Tuning a nanobody against a Treponema anti-sigma factor antagonist

The target is an anti-sigma factor antagonist from Treponema, a member of a family that helps regulate bacterial transcription. The site of interest spans two helical stretches and the loops beside them.

The target sequence, which may be one domain of the protein: MTITENKSSNSLELVISGRLDTGTAPELEAKLKQIDKDTQTLYLNLQNIQYISSAGLRVVLLAHKLMLPTGGKMIIRSPSAFTKQVLEATGMDSILTVE

The starting binder, a 126-residue nanobody: QVQLVESGGGLVQAGGSLRLSCAVSGRTFGIKVMGWFRQAPGKEREFVATIYLARDITLYADSVKGRFTISRDTAKNMVFLQMNSLKIEDTALYYCAVSLDPLGTLDPGEGPDEYWGQGTQVTVSS

The two are predicted to dock like this:
């Protein structure tokens, strides 16, 4: 798994590649805990994710929850058709904002 | 405790068909997802197909779409993988798995509350 950061004045995009599962989720979690407090919008770009499991979904939920206290938001970008179906199958599409 | 036993593997010519079966026993109440993964020599375990039980949604890897069909028999606690139009590239050890995780996905790294079988070999020859 790789994570690329694209930072602008009040937003941060994390472009995530590979698999989001039990073996890789902790790396994303560690990155999320280091996000600048001034961030108003966090984008998780999932265009290069081939597979996501429950462990990965929990970290995506963490990203969502981390933005709430600061009045910010987290937005999922470019999920593949497969990833989108996983979000639907697990009910996460009712909680998360997807662009 | 949940136990899974795969069967139905074997040697088959390219273009042929096989049907894999997975008998699920033990404490099966609360299973959220059932599925099949495969592992070829020297490669990582890869996703093949899953059934999400709450919404009865099936998902397939792109490499098997249109050729493989996952199904289940709830009364017998069995899950099946019908494999048609088999290719040499489908040669792998095929694992059945289930999860009781509330989020209801399967993790190729074997997440908590997941149970995996020992695998059944599928070998496709030219």
């Amino acid at each position: 798994m790789t994570i690329t950061e694209n930072k602008s004045s009040n937003s941060l995009e994390l472009v995530i590649s590979g698999r989001l599962d039990t073996g890789t989720a902790p790396e994303l979690e560690a990155k999320l805990k280091q996000i600048d407090k001034d961030t108003q919008t966090l984008y998780l770009n999932l265009q290069n994710i081939q597979y996501i499991s429950s462990a990965g979904l929990r970290v995506v939920l963490l990203a969502h929850k981390l933005m709430l206290p600061t009045g910010g938001k987290m937005i999922i970008r470019s999920p593949s058709a497969f990833t989108k179906q996983v979000l639907e199958a697990t009910g996460m599409d009712s909680i998360l904002t997807v662009e | 405790q949940v136990q899974l036993v795969e069967s139905g593997g074997g040697l088959v010519q390219a273009g042929g068909s096989l049907r894999l079966s997975c008998a699920v026993s033990g404490r099966t109440f609360g299973i959220k997802v059932m599925g099949w993964f495969r592992q070829a020599p020297g490669k990582e375990r890869e996703f093949v197909a899953t059934i999400y039980l709450a919404r009865d949604i099936t998902l397939y890897a792109d490499s098997v779409k249109g050729r493989f069909t996952i199904s289940r028999d709830t009364a017998k606690n069995m899950v099946f993988l019908q494999m048609n139009s088999l290719k040499i590239e489908d040669t792998a050890l095929y694992y059945c798995a289930v999860s009781l995780d509330p989020l209801g996905t399967l993790d190729p790294g074997e997440g908590p509350d997941e149970y995996w079988g020992q695998g059944t070999q599928v070998t496709v020859s030219s």

Residues are numbered sequentially along each chain, not by an antibody scheme. Every structure and binding verdict here comes from computation rather than experiment.

At the start, the nanobody's third binding loop, CDR3, lies across target residues R19, D21, T22, Y51, S53, S54 and R58. Its second loop, CDR2, meets the target helix carrying F82, Q85, V86 and A89, while its framework touches the target's R19, Y51 and F82. Each mutant is built on the current lead, the best design so far, and compared with it.

What happens with P108G in CDR3? Predicted affinity falls. The proline rests against the target's R19 and Y51, and with glycine the model cannot place the binder reliably. Glycine removes the ring and frees the backbone, so the cost may come from lost packing, a floppier loop or both.

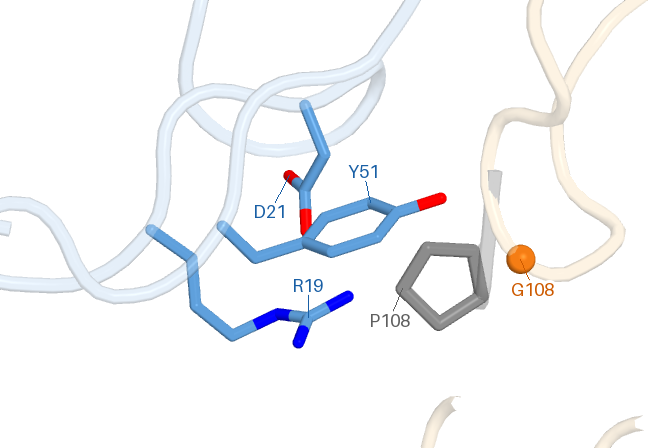
P108G near target residues R19, D21 and Y51, with the old side chain in gray, the new one in orange and the target's residues in blue. Only one of the repeated predictions is pictured each time, with dashes for its possible hydrogen bonds; the text goes by what most predictions agree on, which may be fewer bonds.

How does L106Y fare in the same loop? It scores below the starting design. The leucine hydrogen bonds to the target's Y51 through its backbone, which tyrosine could in principle do too, yet the mutant has no dependable bound structure. Perhaps the larger ring disturbs the loop's shape.

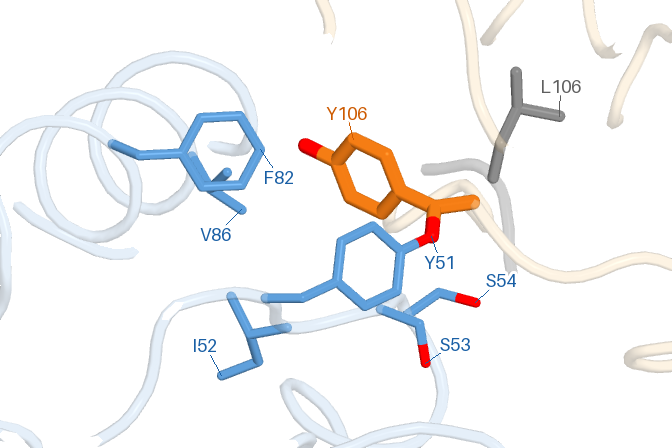
L106Y among target residues Y51, I52, S53, S54, F82 and V86.

What about threonines in both CDR2 and CDR3, as in R55T/L106T? The pair is predicted to be deleterious. Binder R55 hydrogen bonds to the backbone of target E88, a reach threonine is unlikely to match, and a branch close to the backbone at 106 might disturb the bond to target Y51. The mutant's placement is uncertain, and the two effects cannot be separated.

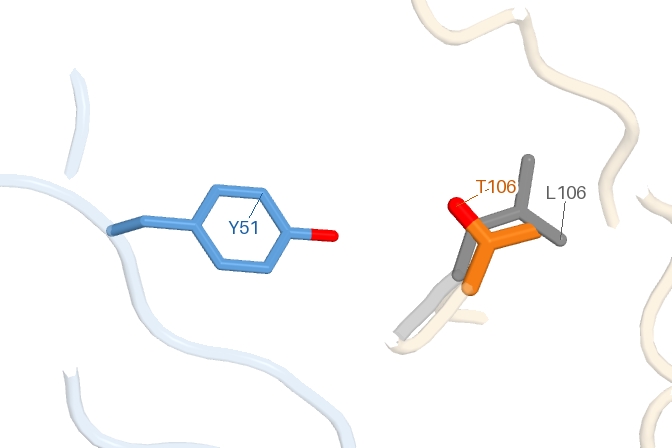
The L106T mutation beside the target's Y51.

Does L59W suit CDR2? This mutant is a far poorer predicted binder. Leucine nestles against F82, Q85 and V86 on the target helix, whereas tryptophan yields no trustworthy complex. A plausible reading is that the space fits a medium aliphatic side chain and cannot take a rigid double ring.

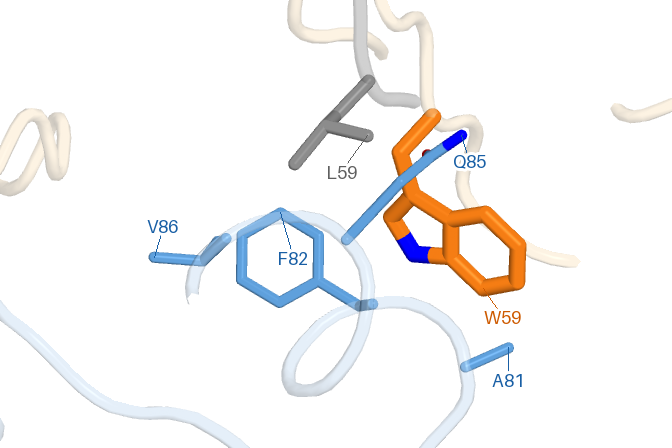
L59W next to target residues A81, F82, Q85 and V86.

What does G109S do in CDR3? Predicted affinity rises, and this mutant becomes the current lead. Glycine has no lasting contact with the target, but serine hydrogen bonds to the backbone of target G23. A small hydroxyl suits an exposed loop backbone, and the gain apparently outweighs the loss of a backbone hydrogen bond from binder R45 to target R19.

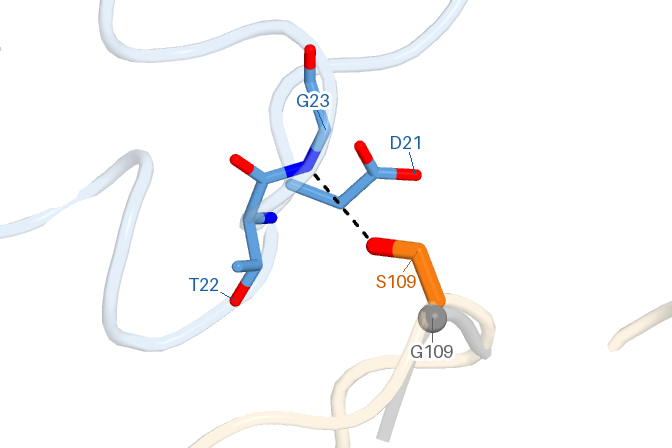
G109S alongside the target's D21, T22 and G23.

And G111R, two residues further along? It scores below the current lead. The glycine only grazes target T22, and arginine finds no steady partner, while binder P108 loses its packing against target Y51. That loss at a distance suggests the glycine helps the loop adopt its shape.

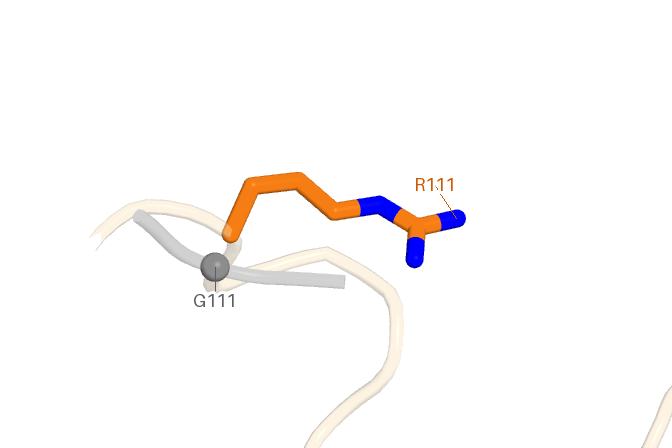
G111R, with the old binder laid onto the new pose and no target residue close enough to draw.

How does CDR2 respond to L59F? Predicted affinity falls sharply. Leucine's packing against target F82, Q85 and V86 gives way to a complex the model cannot settle on. Phenylalanine and tryptophan are both hydrophobic and both do much worse, so size and shape seem to matter here beyond greasiness.

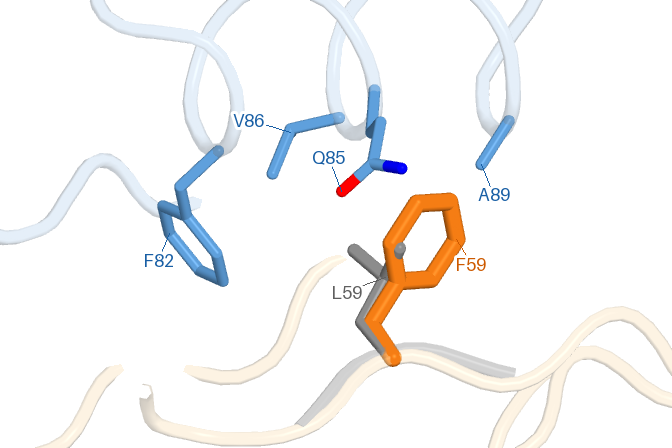
L59F laid onto the earlier design's pose, with target residues F82, Q85, V86 and A89.

What comes of reversing a CDR3 charge with E114R? The mutant is much less likely to bind, by the model. The glutamate has no consistent target contact, and the arginine version cannot be positioned with confidence, so contacts do not explain the result. An effect on the loop's conformation or overall charge is possible.

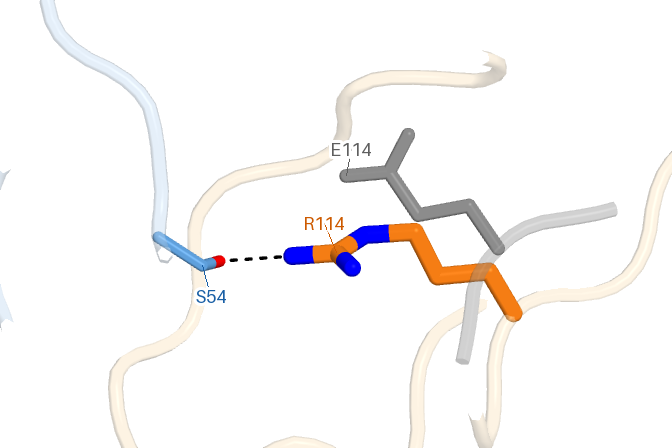
E114R shown with the target's S54.

Where does the CDR3 pair T105V/P108S land? It scores far below the current lead. Binder T105 sits against target S53 and S54 and hydrogen bonds to both the side chain and backbone of S54, while P108 leans on target Y51. Valine keeps threonine's shape without its hydroxyl, and serine gives up proline's rigidity. No reliable complex emerges, and either mutation could be responsible.

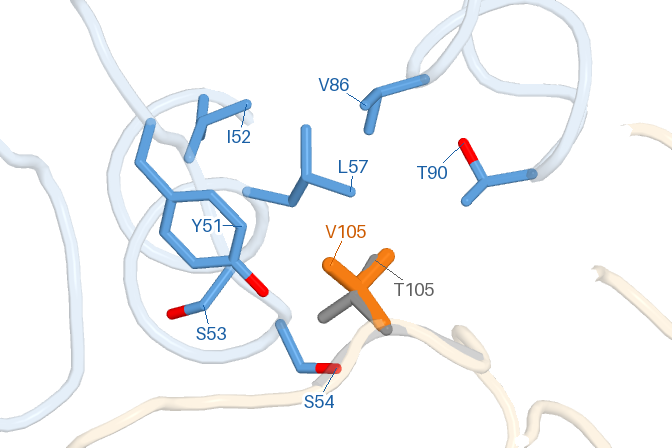
T105V surrounded by target residues including Y51, S53, S54 and V86.

What if that threonine becomes glutamine, in T105Q? Predicted affinity rises sharply, and the current lead is now G109S/T105Q. Where threonine touches only target S53 and S54, glutamine hydrogen bonds to Y51 and lies against Y51, S53 and V86. Its backbone takes over the hydrogen bonding to S54. Elsewhere, the backbone of binder G104 gains a bond to target S54, and binder R45 recovers its bond to target R19. The longer polar side chain appears to tie the target's loop and helix into one contact patch.

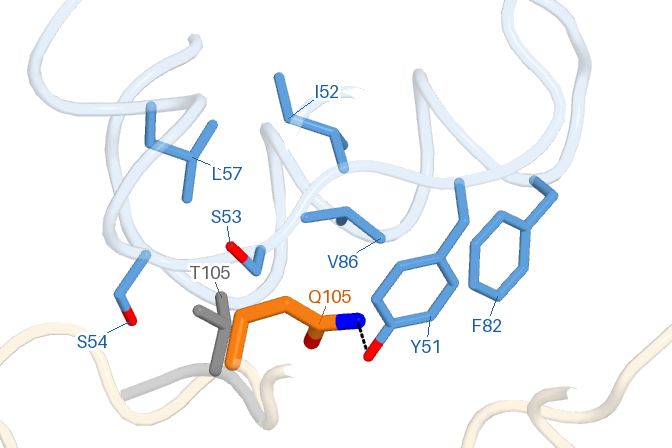
T105Q with target residues including Y51, I52, S53, S54 and V86.

What follows from Y52H/Q105T, which alters CDR2 and restores the threonine? The result is a much poorer predicted binder. Tyrosine touches target A89 and T90, but histidine keeps only A89. Threonine gives up the contacts with target Y51 and V86, and binder D101 and G104 lose hydrogen bonds to target S54. A new salt bridge from binder R55 to target D93 does not compensate. Undoing T105Q probably explains much of the drop, leaving histidine's share unclear.

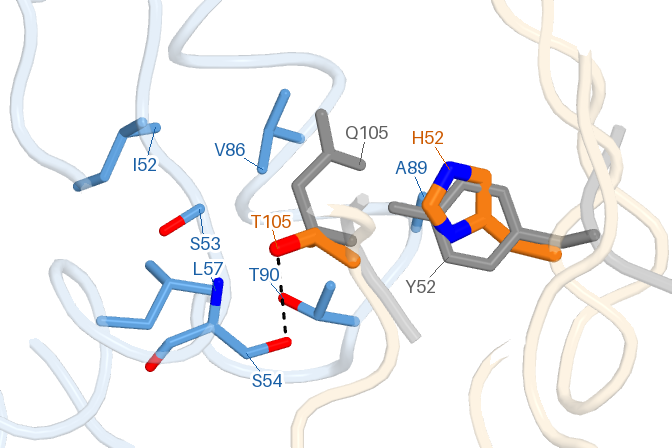
Q105T and Y52H with target residues including S53, S54, V86, A89 and T90.

Is D107L a useful swap in CDR3? It is predicted to be strongly deleterious. The aspartate sits close to the target's D21, so removing its charge might seem attractive. However, it also packs against target D21, T22 and S53, and hydrogen bonds to S53 and to both the side chain and backbone of T22. Leucine's side chain cannot make those bonds, which may be why no convincing complex appears.

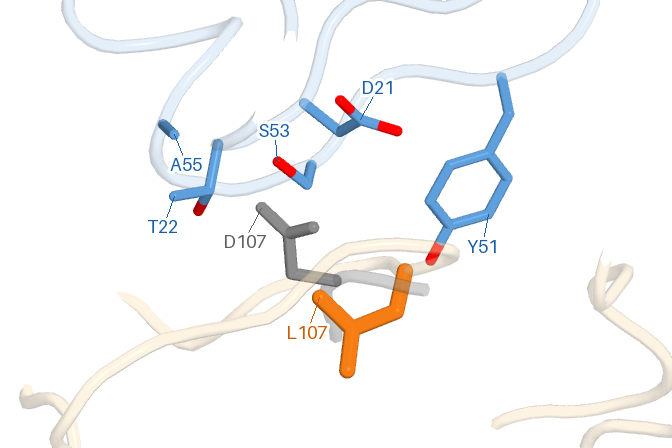
D107L laid onto the earlier design's pose, near target residues D21, T22, Y51, S53 and A55.

How about E110G/E114D, toward the end of CDR3? This mutant scores above the current lead, and both mutations are carried forward. Neither glutamate holds a steady target contact. Afterward G110 just brushes target T22, and D114 still has no partner. Binder D101 gains packing against target S54, while binder Y52 and Q105 lose packing against target T90 and Y51, respectively. These contacts offer no clear explanation. Added flexibility or less negative charge might help, but neither mutation can take the credit alone.

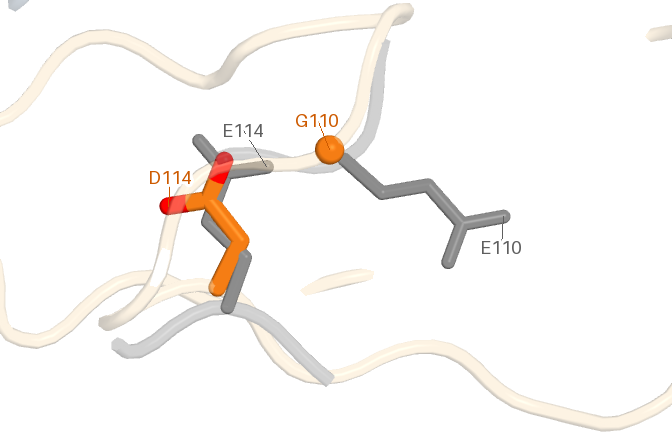
E110G and E114D, with no target residue near enough to be drawn.

What does a small polar residue do at 107, in D107S? Predicted affinity falls. Serine hydrogen bonds to target D21 and T22 and removes the pairing of like charges, but it lacks aspartate's packing and its bonds to target S53 and the T22 backbone. Although binder Q105 gains contact with target L57, serine seems to replace only part of the original network.

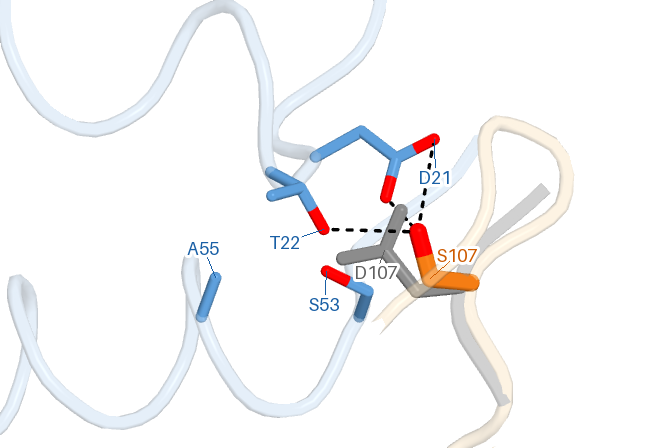
D107S beside target residues D21, T22, S53 and A55.

How do two rings in CDR3 perform, with G104H/L106F? The mutant scores far below the current lead. Glycine lightly touches target S54 and T90, histidine only S54, and phenylalanine retains leucine's backbone bond to target Y51. Further along, binder S109 loses a hydrogen bond that it makes to target D21 in the current lead. These modest changes hardly account for so large a drop, though bulk at either position could strain the loop.

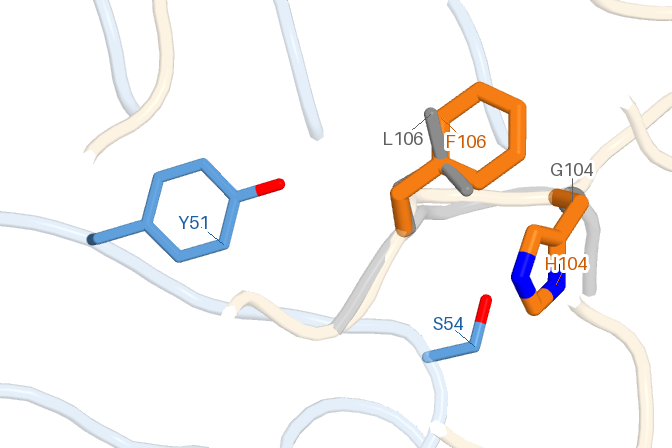
L106F and G104H near the target's Y51 and S54.

What happens when D107N keeps aspartate's shape but drops its charge? By the model, binding becomes much less likely. Aspartate's network with target T22 and S53 gives way to an uncertain complex. Asparagine replaces one hydrogen-bond-accepting oxygen with a donor group, which may be a poor match for the hydroxyls and backbone facing it.

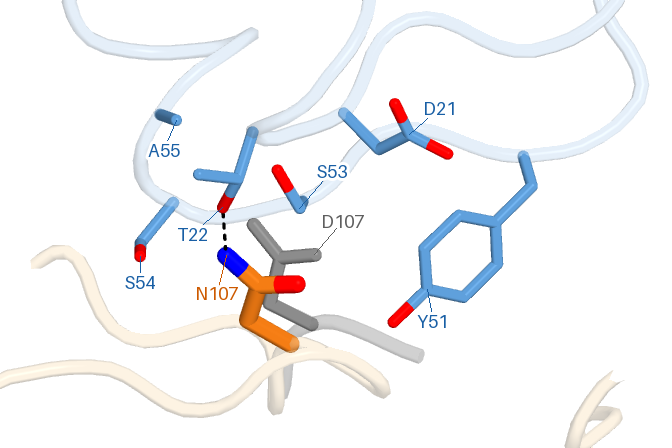
D107N among target residues including D21, T22, S53 and S54.

Does L103D suit its spot in CDR3? Predicted affinity falls steeply. Leucine lies against target S54, L57 and R58, whereas aspartate merely skims S54 and T90 and forms no salt bridge with R58. Binder D101 also loses its hydrogen bond and packing with target S54, although Q105 regains packing against target Y51. Despite the nearby positive charge, this patch appears to prefer a nonpolar partner.

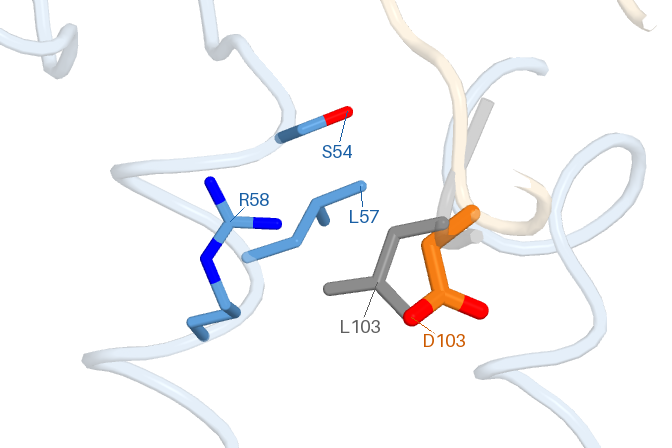
L103D with the target's S54, L57 and R58.

And what of a longer amide at 107, with D107Q? It is a far poorer predicted binder. The model finds no secure arrangement to replace aspartate's bonds with target T22 and S53. Leucine, serine, asparagine and glutamine all do worse here, suggesting that a short carboxylate's hydrogen bonds are worth more than any repulsion from target D21.

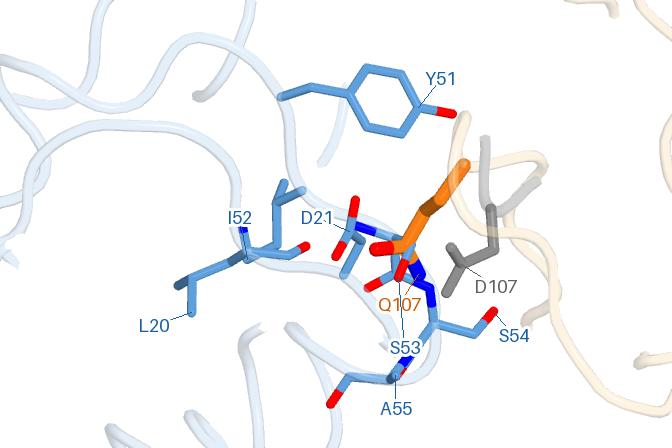
D107Q laid onto the earlier design's pose, with target residues including D21, Y51, S53 and A55.

The best design overall is G109S/T105Q/E110G/E114D. It scores far above the starting nanobody, and its interface is predicted with confidence.

Its sequence: QVQLVESGGGLVQAGGSLRLSCAVSGRTFGIKVMGWFRQAPGKEREFVATIYLARDITLYADSVKGRFTISRDTAKNMVFLQMNSLKIEDTALYYCAVSLDPLGQLDPSGGPDDYWGQGTQVTVSS

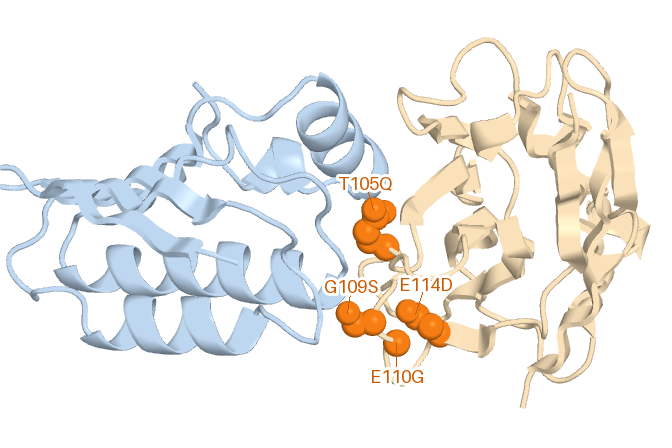
The whole final complex, with the target in pale blue, the binder in pale orange and the side chains that differ from the start as orange spheres.

The predictions favor a binder that meets this target's loops with well-placed polar groups from CDR3. Glutamine at 105 brings the clearest gain, and in the final design it hydrogen bonds to target Y51 and the I52 backbone, packs against S53 and V86, and holds S54 through its own backbone. Position 107 favors aspartate, facing target T22 and S53. At 109, serine does better than glycine, ending up bonded to target D21.

Against the helices, the predictions favor leucine at binder position 59, on target F82, Q85 and V86, and at 103, on target S54, L57 and R58. Binder Y52 and I57 cover target A89. Framework F37 and F47 pack against target Y51, and salt bridges join binder E44 to target R19 and binder D101 to target R58, though no mutant tests those four binder residues.

The changes to avoid, by the model, are aromatic rings at 59, aspartate at 103, arginine at 111 or 114, and replacing D107 merely because it sits near a like charge. G104, L106 and P108 are also best kept, although some of that evidence comes from paired mutations. Overall, the predictions favor compact nonpolar side chains on this target's helices and a close network of hydrogen bonds along its loops.